# A nanobody against a flatworm phosphatase

A histidine on a strand, beside a stretch of helical surface, was the landmark of this site. It belonged to our target, a protein-serine/threonine phosphatase from Macrostomum lignano.

Target sequence: MIQHKVGRQNDRVVFAESLSRGLQIVVDMPCNKVLDRLYVGSIETLTPYYLTLYNIRQIVSVSDCGEGYEELVHTTMHNPATGEDLPLLQYYVGDLTKSQISMHFDSCALFTHHGRVHDKNVLVHCNQGVSRSPAIVTAYLMCLADDMELVEILQALKVMRSKININTAFISQLLDFKTKWARKVWSNIKYELGDWWKVGLDRSRLERYSKRFVERGLQLQEMPEIQRCQNQDE

Starting nanobody: QVQLQESGGGLVQAGGSLRLSCAASGSISIFYAPGWYRQAPGKEREFVAAISFREGTAYADSVKGRFTISRDNAKNTVYLQMNSLKPEDTAVYYCAVQSILIPNARYWGQGTQVTVSS

The two are predicted to dock like this:
Amino acid sequence: MIQHKVGRQNDRVVFAESLSRGLQIVVDMPCNKVLDRLYVGSIETLTPYYLTLYNIRQIVSVSDCGEGYEELVHTTMHNPATGEDLPLLQYYVGDLTKSQISMHFDSCALFTHHGRVHDKNVLVHCNQGVSRSPAIVTAYLMCLADDMELVEILQALKVMRSKININTAFISQLLDFKTKWARKVWSNIKYELGDWWKVGLDRSRLERYSKRFVERGLQLQEMPEIQRCQNQDE
Amino acid sequence: QVQLQESGGGLVQAGGSLRLSCAASGSISIFYAPGWYRQAPGKEREFVAAISFREGTAYADSVKGRFTISRDNAKNTVYLQMNSLKPEDTAVYYCAVQSILIPNARYWGQGTQVTVSS
Repeated sequence: MIQHKVGRQNDRVVFAESLSRGLQIVVDMPCNKVLDRLYVGSIETLTPYYLTLYNIRQIVSVSDCGEGYEELVHTTMHNPATGEDLPLLQYYVGDLTKSQISMHFDSCALFTHHGRVHDKNVLVHCNQGVSRSPAIVTAYLMCLADDMELVEILQALKVMRSKININTAFISQLLDFKTKWARKVWSNIKYELGDWWKVGLDRSRLERYSKRFVERGLQLQEMPEIQRCQNQDE
Repeated sequence: QVQLQESGGGLVQAGGSLRLSCAASGSISIFYAPGWYRQAPGKEREFVAAISFREGTAYADSVKGRFTISRDNAKNTVYLQMNSLKPEDTAVYYCAVQSILIPNARYWGQGTQVTVSS
């Protein structure tokens, strides 16, 4: 039995499908495009089908290590559909108020930017794509678009992926990162990559989606404390 | 490629302190994530501490509050300050750097012995 549902989320597509004209099938996408060559999503994106569909060639994987320490491991993931081994930066951090999600914002930003300027579609994912991977993406965007406020970036992301709801402790760490570190981190990324950082990356999508959020009268009204309680493994 | 040299190990009484150093042959810039690991006799190598380029720190639960990782970028050196040492801390301590951009590229020092007597 094919279950159908009309999506209420801004980025959902509603399908009409089957021999019966009254049936609708809503396909929830496991990831969503943020910018050219940048995607944010859930672990469901890590299938040969979706990796190939979105041409994902580089991955930041944010997962719970169960022990609580913030370790970073760079390895590879094999896509059997293409035969390719994809760079995989594994970031072990929990979706908890005590977690130091900001520990590796700089390394994740470097890895993500390097992939994008080398013409690779980069996926940043966690379990549900609600809190941890959006936080990692937000930190990178604050480096890239240092003239945008945190709230504007969050508004844009919410339109792009309506499930996004970053926990309050991570929001605090993002604000601290923006005020103290993002410009320094971006300067170091540019210095270390040399002229590669100058490859033009269009950020106009962020501005359009932030404006769309405001024009639609949407609100960042979730209580991060409530969402954290509901999202135990993400 | 990065070459790493640890120093500062030795014999110390329980409750004492040691400071380990890890000198890198070149810049351990934003391209590398340095950390400390240890291996006791008959056990697997385990994570101890890591430090990011912007000096964010992470620690294994067994050493939190007692150990402090730091770095001096001008000297291309990473440090591990070990306080309130216990016999359970006895191990060979290794400095390592994880390449951010090159997969499967983690570079190790030769290790330095830390022995904590009771």

Nothing here was measured: structures and binding effects alike were predicted by computation. Numbering runs sequentially along each chain, without an antibody scheme.

At the start, the binder's CDR3 lay along that histidine, the target's His74, while CDR2 reached helices bearing the target's Phe177 and Trp181. We compare each design with the best so far, called the reference.

## 1. Gln98 to Leu

Changing the binder's Gln98 to Leu, in CDR3, was predicted to be advantageous. Glutamine had rested against the target's Val73 and His74; leucine also reached Leu72, plausibly suiting this greasy stretch of strand. CDR2 gained contacts too, and this design became the reference.

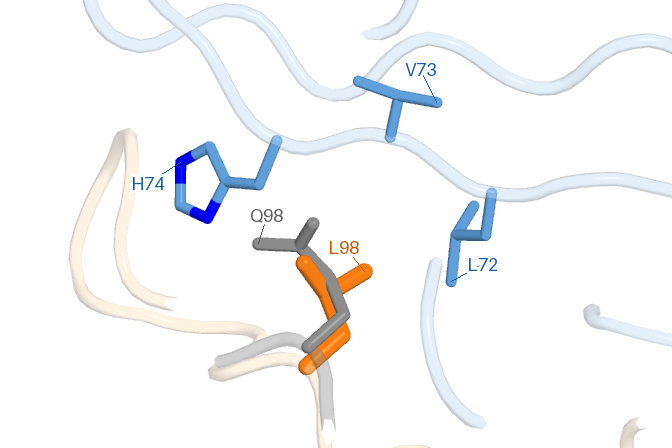
Gln98 to Leu beside the target's Leu72, Val73 and His74, with the old side chain gray, the new one orange and target residues blue. Only one of the repeated predictions is pictured each time, with dashes for its possible hydrogen bonds; the text goes by what most predictions agree on, which may be fewer bonds.

## 2. Arg54 to Thr

With Arg54 changed to Thr in CDR2, the binder ranked higher. Threonine gave up hydrogen bonds to the target's Ser102 and Asp106 but still touched Asp106, Phe177 and Trp181. Perhaps a compact, uncharged residue fitted this partly aromatic patch more easily. We carried it forward.

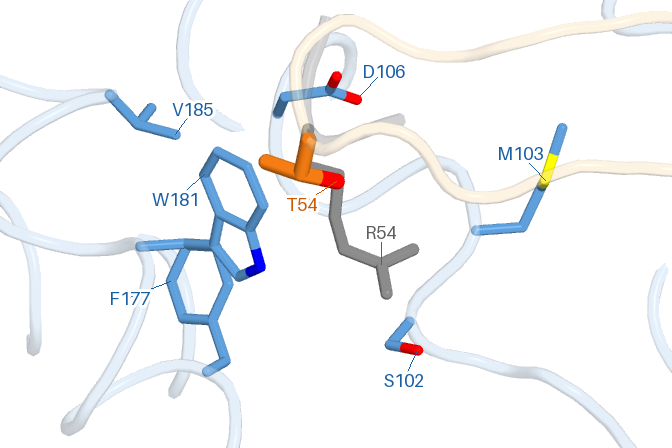
Arg54 to Thr near the target's Ser102, Asp106, Phe177 and Trp181.

## 3. Phe31 to Leu

In the binder's CDR1, Phe31 to Leu was predicted to be tolerated, without gain. Phenylalanine no longer touched the target consistently in the reference, and neither did leucine. The reference stood.

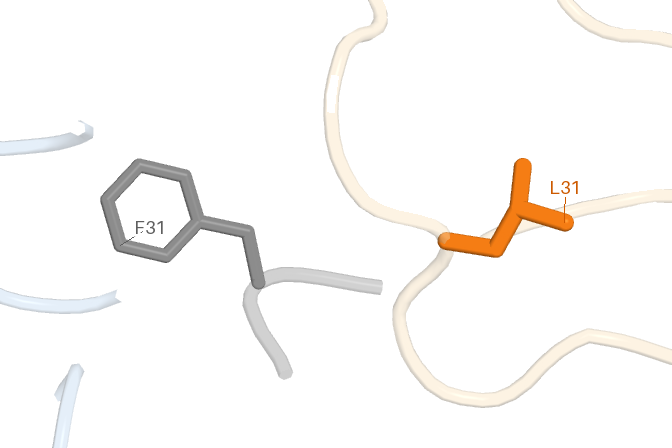
Phe31 to Leu, with the old binder overlaid on the new pose and no target residue near enough to draw.

## 4. Ser52 to Tyr

The binder's Ser52 to Tyr, in CDR2, ranked far worse. Serine had hydrogen-bonded to the backbone of the target's Met103. Tyrosine bonded to Leu72's backbone instead and touched Met103 and His104, while the binder's Thr57, Ala58 and Leu98 lost contacts. The ring probably crowded the interface.

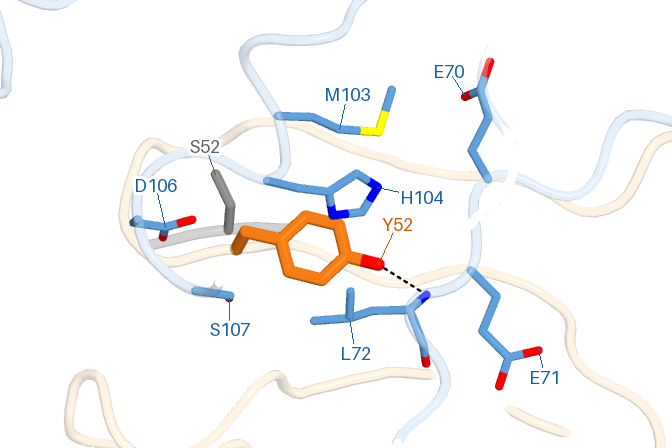
Ser52 to Tyr among the target's Leu72, Met103 and His104.

## 5. Gly56 to Ile

Changing the binder's Gly56 to Ile left the ranking about level. This CDR2 glycine had only grazed the target's Met103, whereas isoleucine met Gln100, Ser102 and Met103. Contacts lost at the binder's Phe53 and Ala58 may have offset the gain. We kept glycine.

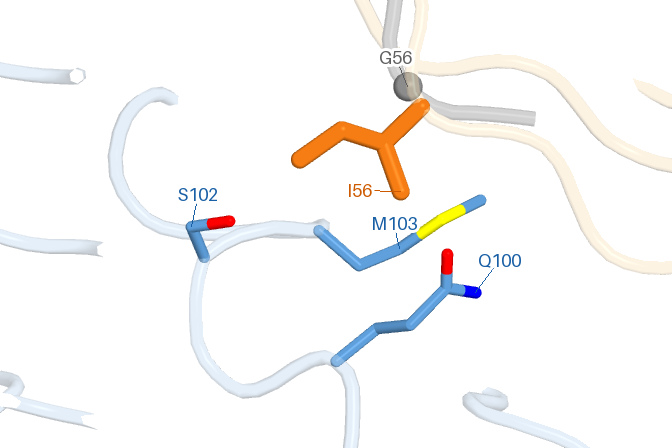
Gly56 to Ile beside the target's Gln100, Ser102 and Met103.

## 6. Leu98 to Tyr

The binder's Leu98 to Tyr was predicted to be severely damaging. Leucine had covered the target's Leu72, Val73 and His74, but tyrosine found no lasting contact. The binder's Tyr32 picked up hydrogen bonds to that strand without rescuing the design. Apparently this position suited an aliphatic side chain over a bulky ring.

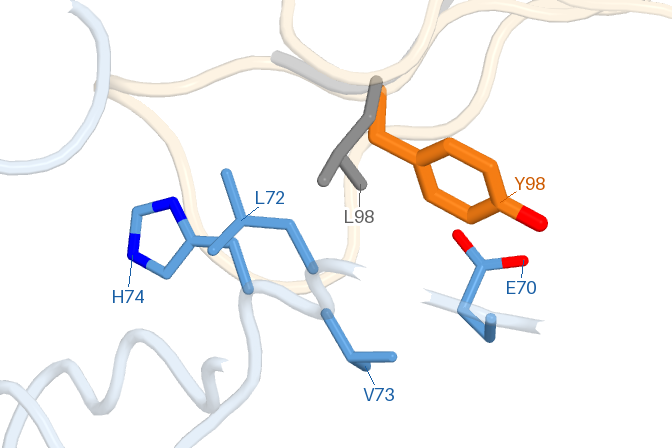
Leu98 to Tyr near the target's Leu72, Val73 and His74.

## 7. Thr54 to Tyr and Glu55 to Ile

Together, Thr54 to Tyr and Glu55 to Ile in the binder's CDR2 ranked about even with the reference. Tyrosine shifted toward the target's Lys184, Val185 and Asn188, while isoleucine spread from Trp181 onto Asp106, Phe177 and their neighbors. The binder's Phe53 lost contacts, so the loop seemed to trade one grip for another. Neither change was kept.

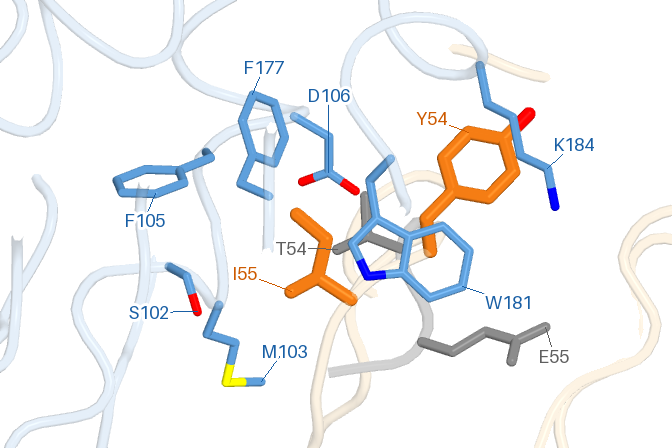
Thr54 to Tyr and Glu55 to Ile near the target's Asp106, Phe177, Trp181 and Lys184.

## 8. Phe53 to His and Leu101 to Tyr

Pairing Phe53 to His in CDR2 with Leu101 to Tyr in CDR3, the binder ranked far lower. Histidine exchanged contacts with the target's Asp106, Lys184 and Val185 for a hydrogen bond to Asn188. Tyrosine left the target's Leu110 and bonded to Glu192, and the binder's Ile102 lost its backbone bond to the target's His74. Polar bonds seemed a poor substitute for packing, though either change could have been responsible.

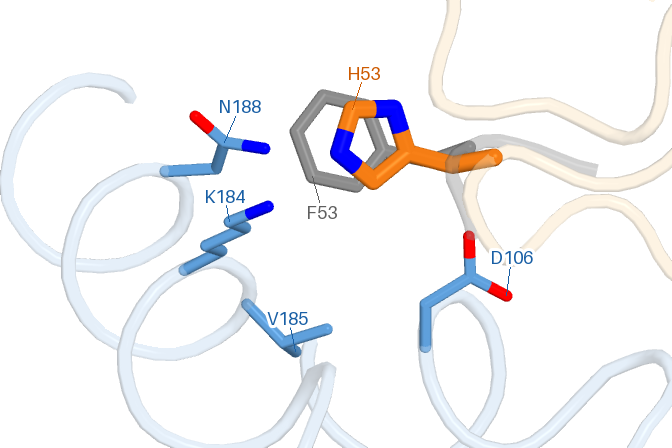
Phe53 to His near the target's Asp106, Lys184, Val185 and Asn188.

## 9. Phe53 to Trp and Thr54 to Ile

With Phe53 changed to Trp and Thr54 to Ile, the binder was predicted to bind better. Tryptophan kept the target's Lys184 and reached Trp181 and Asn188, letting go of Val185. Isoleucine retained threonine's partners and added a backbone hydrogen bond to the target's Asp106. Greater hydrophobic coverage may explain the gain, which belonged to the pair. This became the reference.

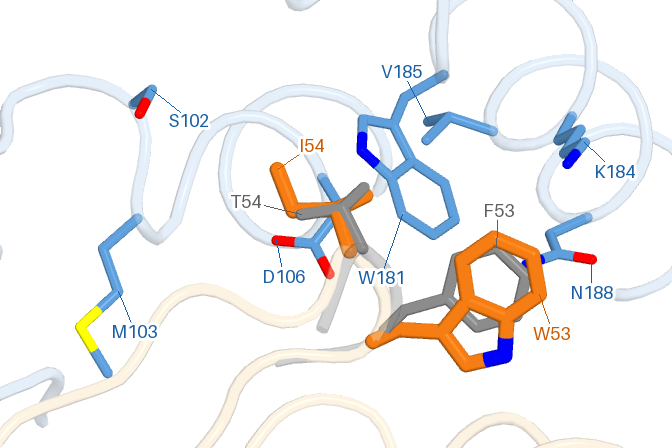
Phe53 to Trp and Thr54 to Ile against the target's Asp106, Trp181, Lys184 and Asn188.

## 10. Trp53 to Glu and Ile54 to Thr

The binder's Trp53 to Glu, combined with Ile54 to Thr, was predicted to weaken binding. Glutamate hydrogen-bonded to the target's Asn188 but abandoned Trp181 and Lys184, and threonine lost hold of Asp106. Reduced hydrophobic cover and a negative charge near that aspartate were both plausible causes.

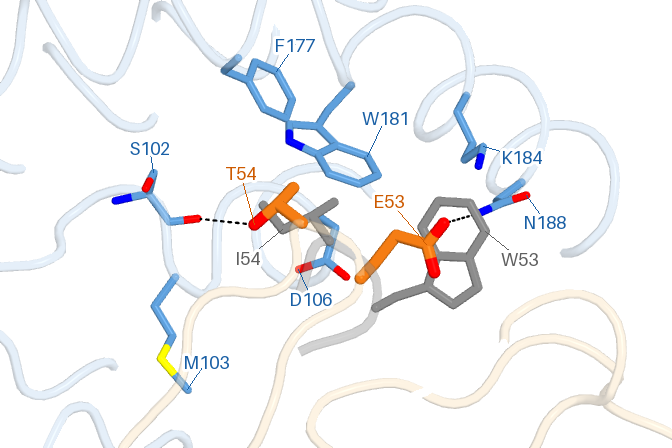
Trp53 to Glu and Ile54 to Thr near the target's Asp106, Trp181 and Asn188.

## 11. Ser29 to Ala

Ser29 to Ala, in the binder's CDR1, made little difference to the ranking. Serine's hydrogen bond to the target's Glu192 disappeared, while the binder's Ile54 gained a backbone bond to the target's Trp181. The serine's bond seemed dispensable, but the reference stayed.

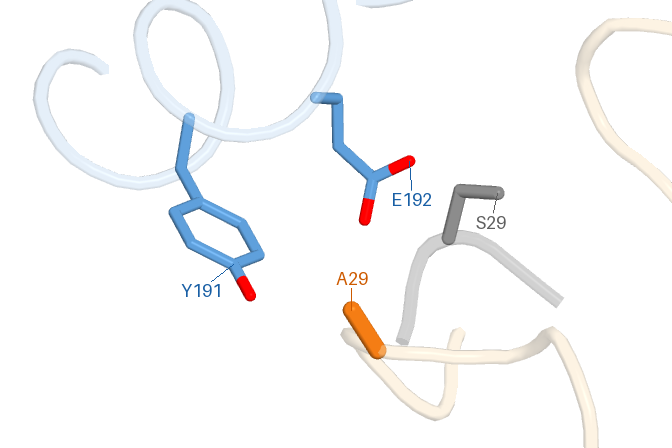
Ser29 to Ala near the target's Tyr191 and Glu192, with the old binder overlaid on the new pose.

## 12. Ser52 to Asp

When the binder's Ser52 became Asp, the design ranked far worse. Aspartate lost the hydrogen bond to the backbone of the target's Met103 and sat close to the like-charged Asp106. The binder's Trp53 and Ile54 also lost contacts. Repulsion probably contributed, though tyrosine had fared badly without any charge, suggesting serine's size and bond both mattered.

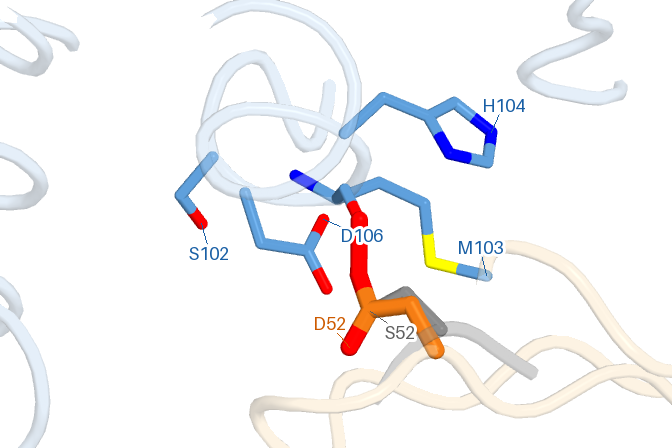
Ser52 to Asp beside the target's Met103 and Asp106.

## 13. Pro103 to Arg

In CDR3, the binder's Pro103 to Arg ranked lower. Arginine still touched the target's His74, Thr75 and Thr76 but missed Pro87. The binder's Asn104 lost its hydrogen bond to the target's Thr75, and CDR2 lost backbone bonds to the target's Asp106. Proline's rigid ring may have held the loop in shape.

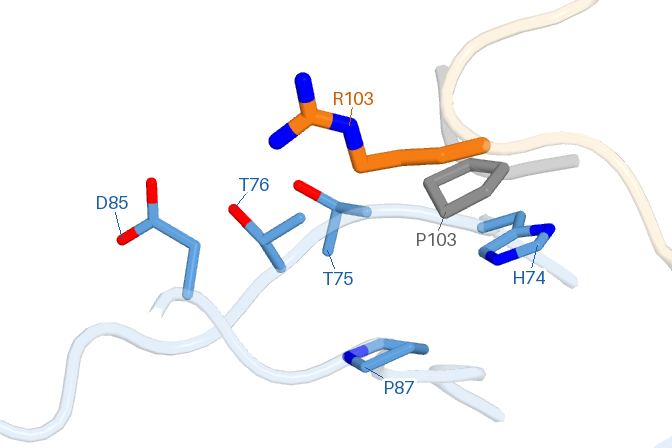
Pro103 to Arg near the target's His74, Thr75, Thr76 and Pro87.

## 14. Pro103 to Asn

The binder's Pro103 to Asn was predicted to be damaging. Asparagine bonded to the backbone of the target's Thr75 but gave up Thr76 and Pro87, and the binder's Asn104 again lost its bond. Similar losses with such different replacements pointed to proline's own shape.

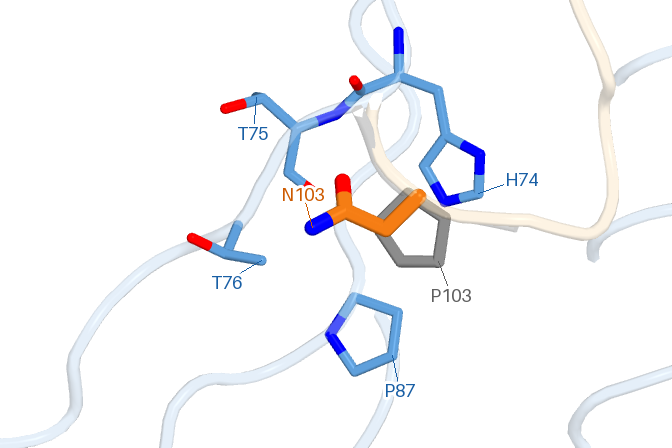
Pro103 to Asn beside the target's His74, Thr75, Thr76 and Pro87.

## 15. Leu101 to Asp

With Leu101 changed to Asp, the binder was predicted to bind worse. Leucine had nestled against the target's Leu110 and His114; aspartate offered only a hydrogen bond to His114. As in the design containing Tyr101, the binder's Ile102 lost its backbone bond to the target's His74. Leucine's packing probably helped seat CDR3.

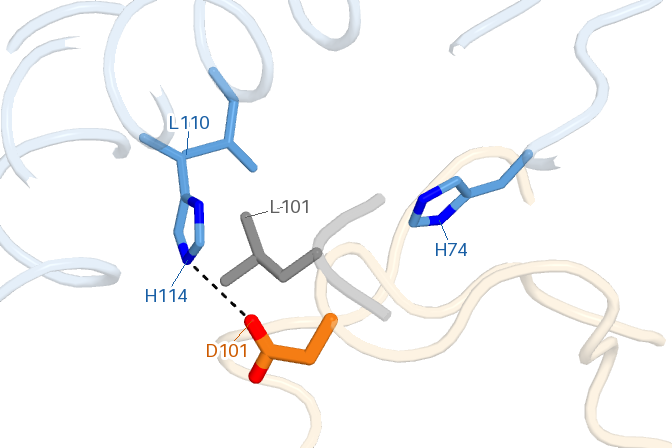
Leu101 to Asp near the target's His74, Leu110 and His114.

## 16. Glu55 to Trp

The binder's Glu55 to Trp ranked far below the reference. Glutamate had touched only the target's Trp181, and tryptophan added Ser102 and Phe177. Elsewhere, the binder's Ala58 lost the target's Tyr69, while its Tyr32 gained a bond to the target's Glu192. These contacts did not explain so large a drop.

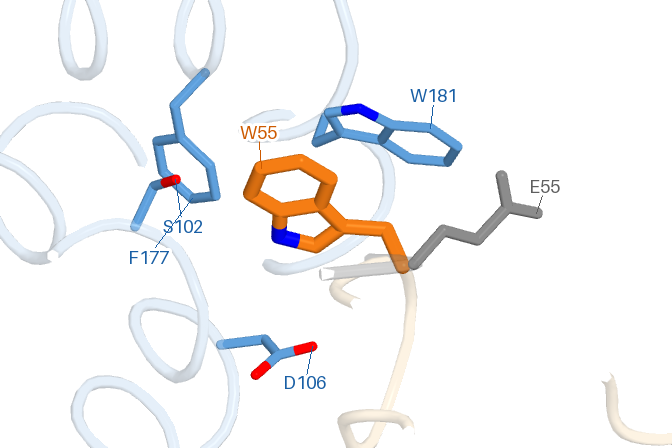
Glu55 to Trp near the target's Ser102, Phe177 and Trp181.

## 17. Ile100 to Val

In the binder's CDR3, Ile100 to Val was predicted to be tolerated, ranking about the same. Valine preserved the backbone hydrogen bond to the target's His74 and the contacts with Ser107, Leu110 and Phe111. Either branched side chain seemed adequate, and isoleucine stayed.

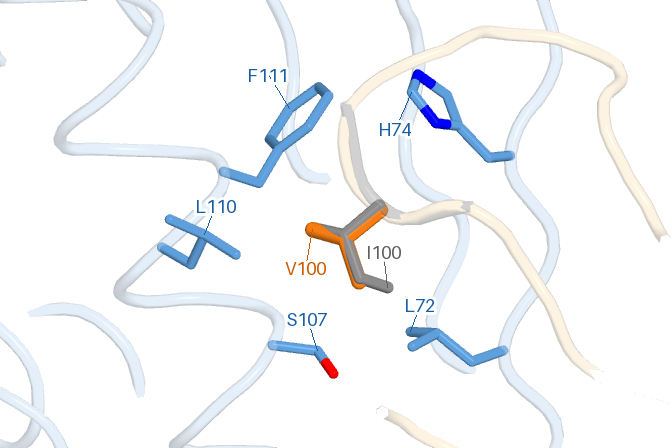
Ile100 to Val among the target's His74, Ser107, Leu110 and Phe111.

## What this target wants

The best was design 9, carrying Gln98 to Leu, Phe53 to Trp and Arg54 to Ile. It ranked far better than the start, with a confidently predicted interface.

Final nanobody: QVQLQESGGGLVQAGGSLRLSCAASGSISIFYAPGWYRQAPGKEREFVAAISWIEGTAYADSVKGRFTISRDNAKNTVYLQMNSLKPEDTAVYYCAVLSILIPNARYWGQGTQVTVSS

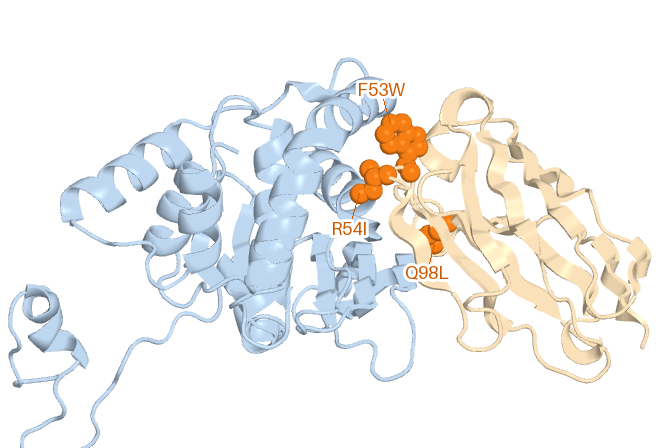
The final complex, with the target pale blue, the binder pale orange and side chains differing from the start as orange spheres.

The predictions favored a CDR3 whose backbone hydrogen-bonded to the target's His74. Around those bonds, the binder did best with leucine at 98 against the strand, isoleucine or valine at 100, leucine at 101 against the target's Leu110, and proline at 103.

In CDR2, they favored a small serine at 52, bonded to the target's Met103, and tryptophan at 53 paired with isoleucine at 54 over the target's Trp181. The CDR1 changes mattered little.

They argued against bulky rings at binder positions 52, 55 and 98, negative charge near the target's Asp106, replacing the binder's Pro103, and trading hydrophobic packing for isolated polar bonds.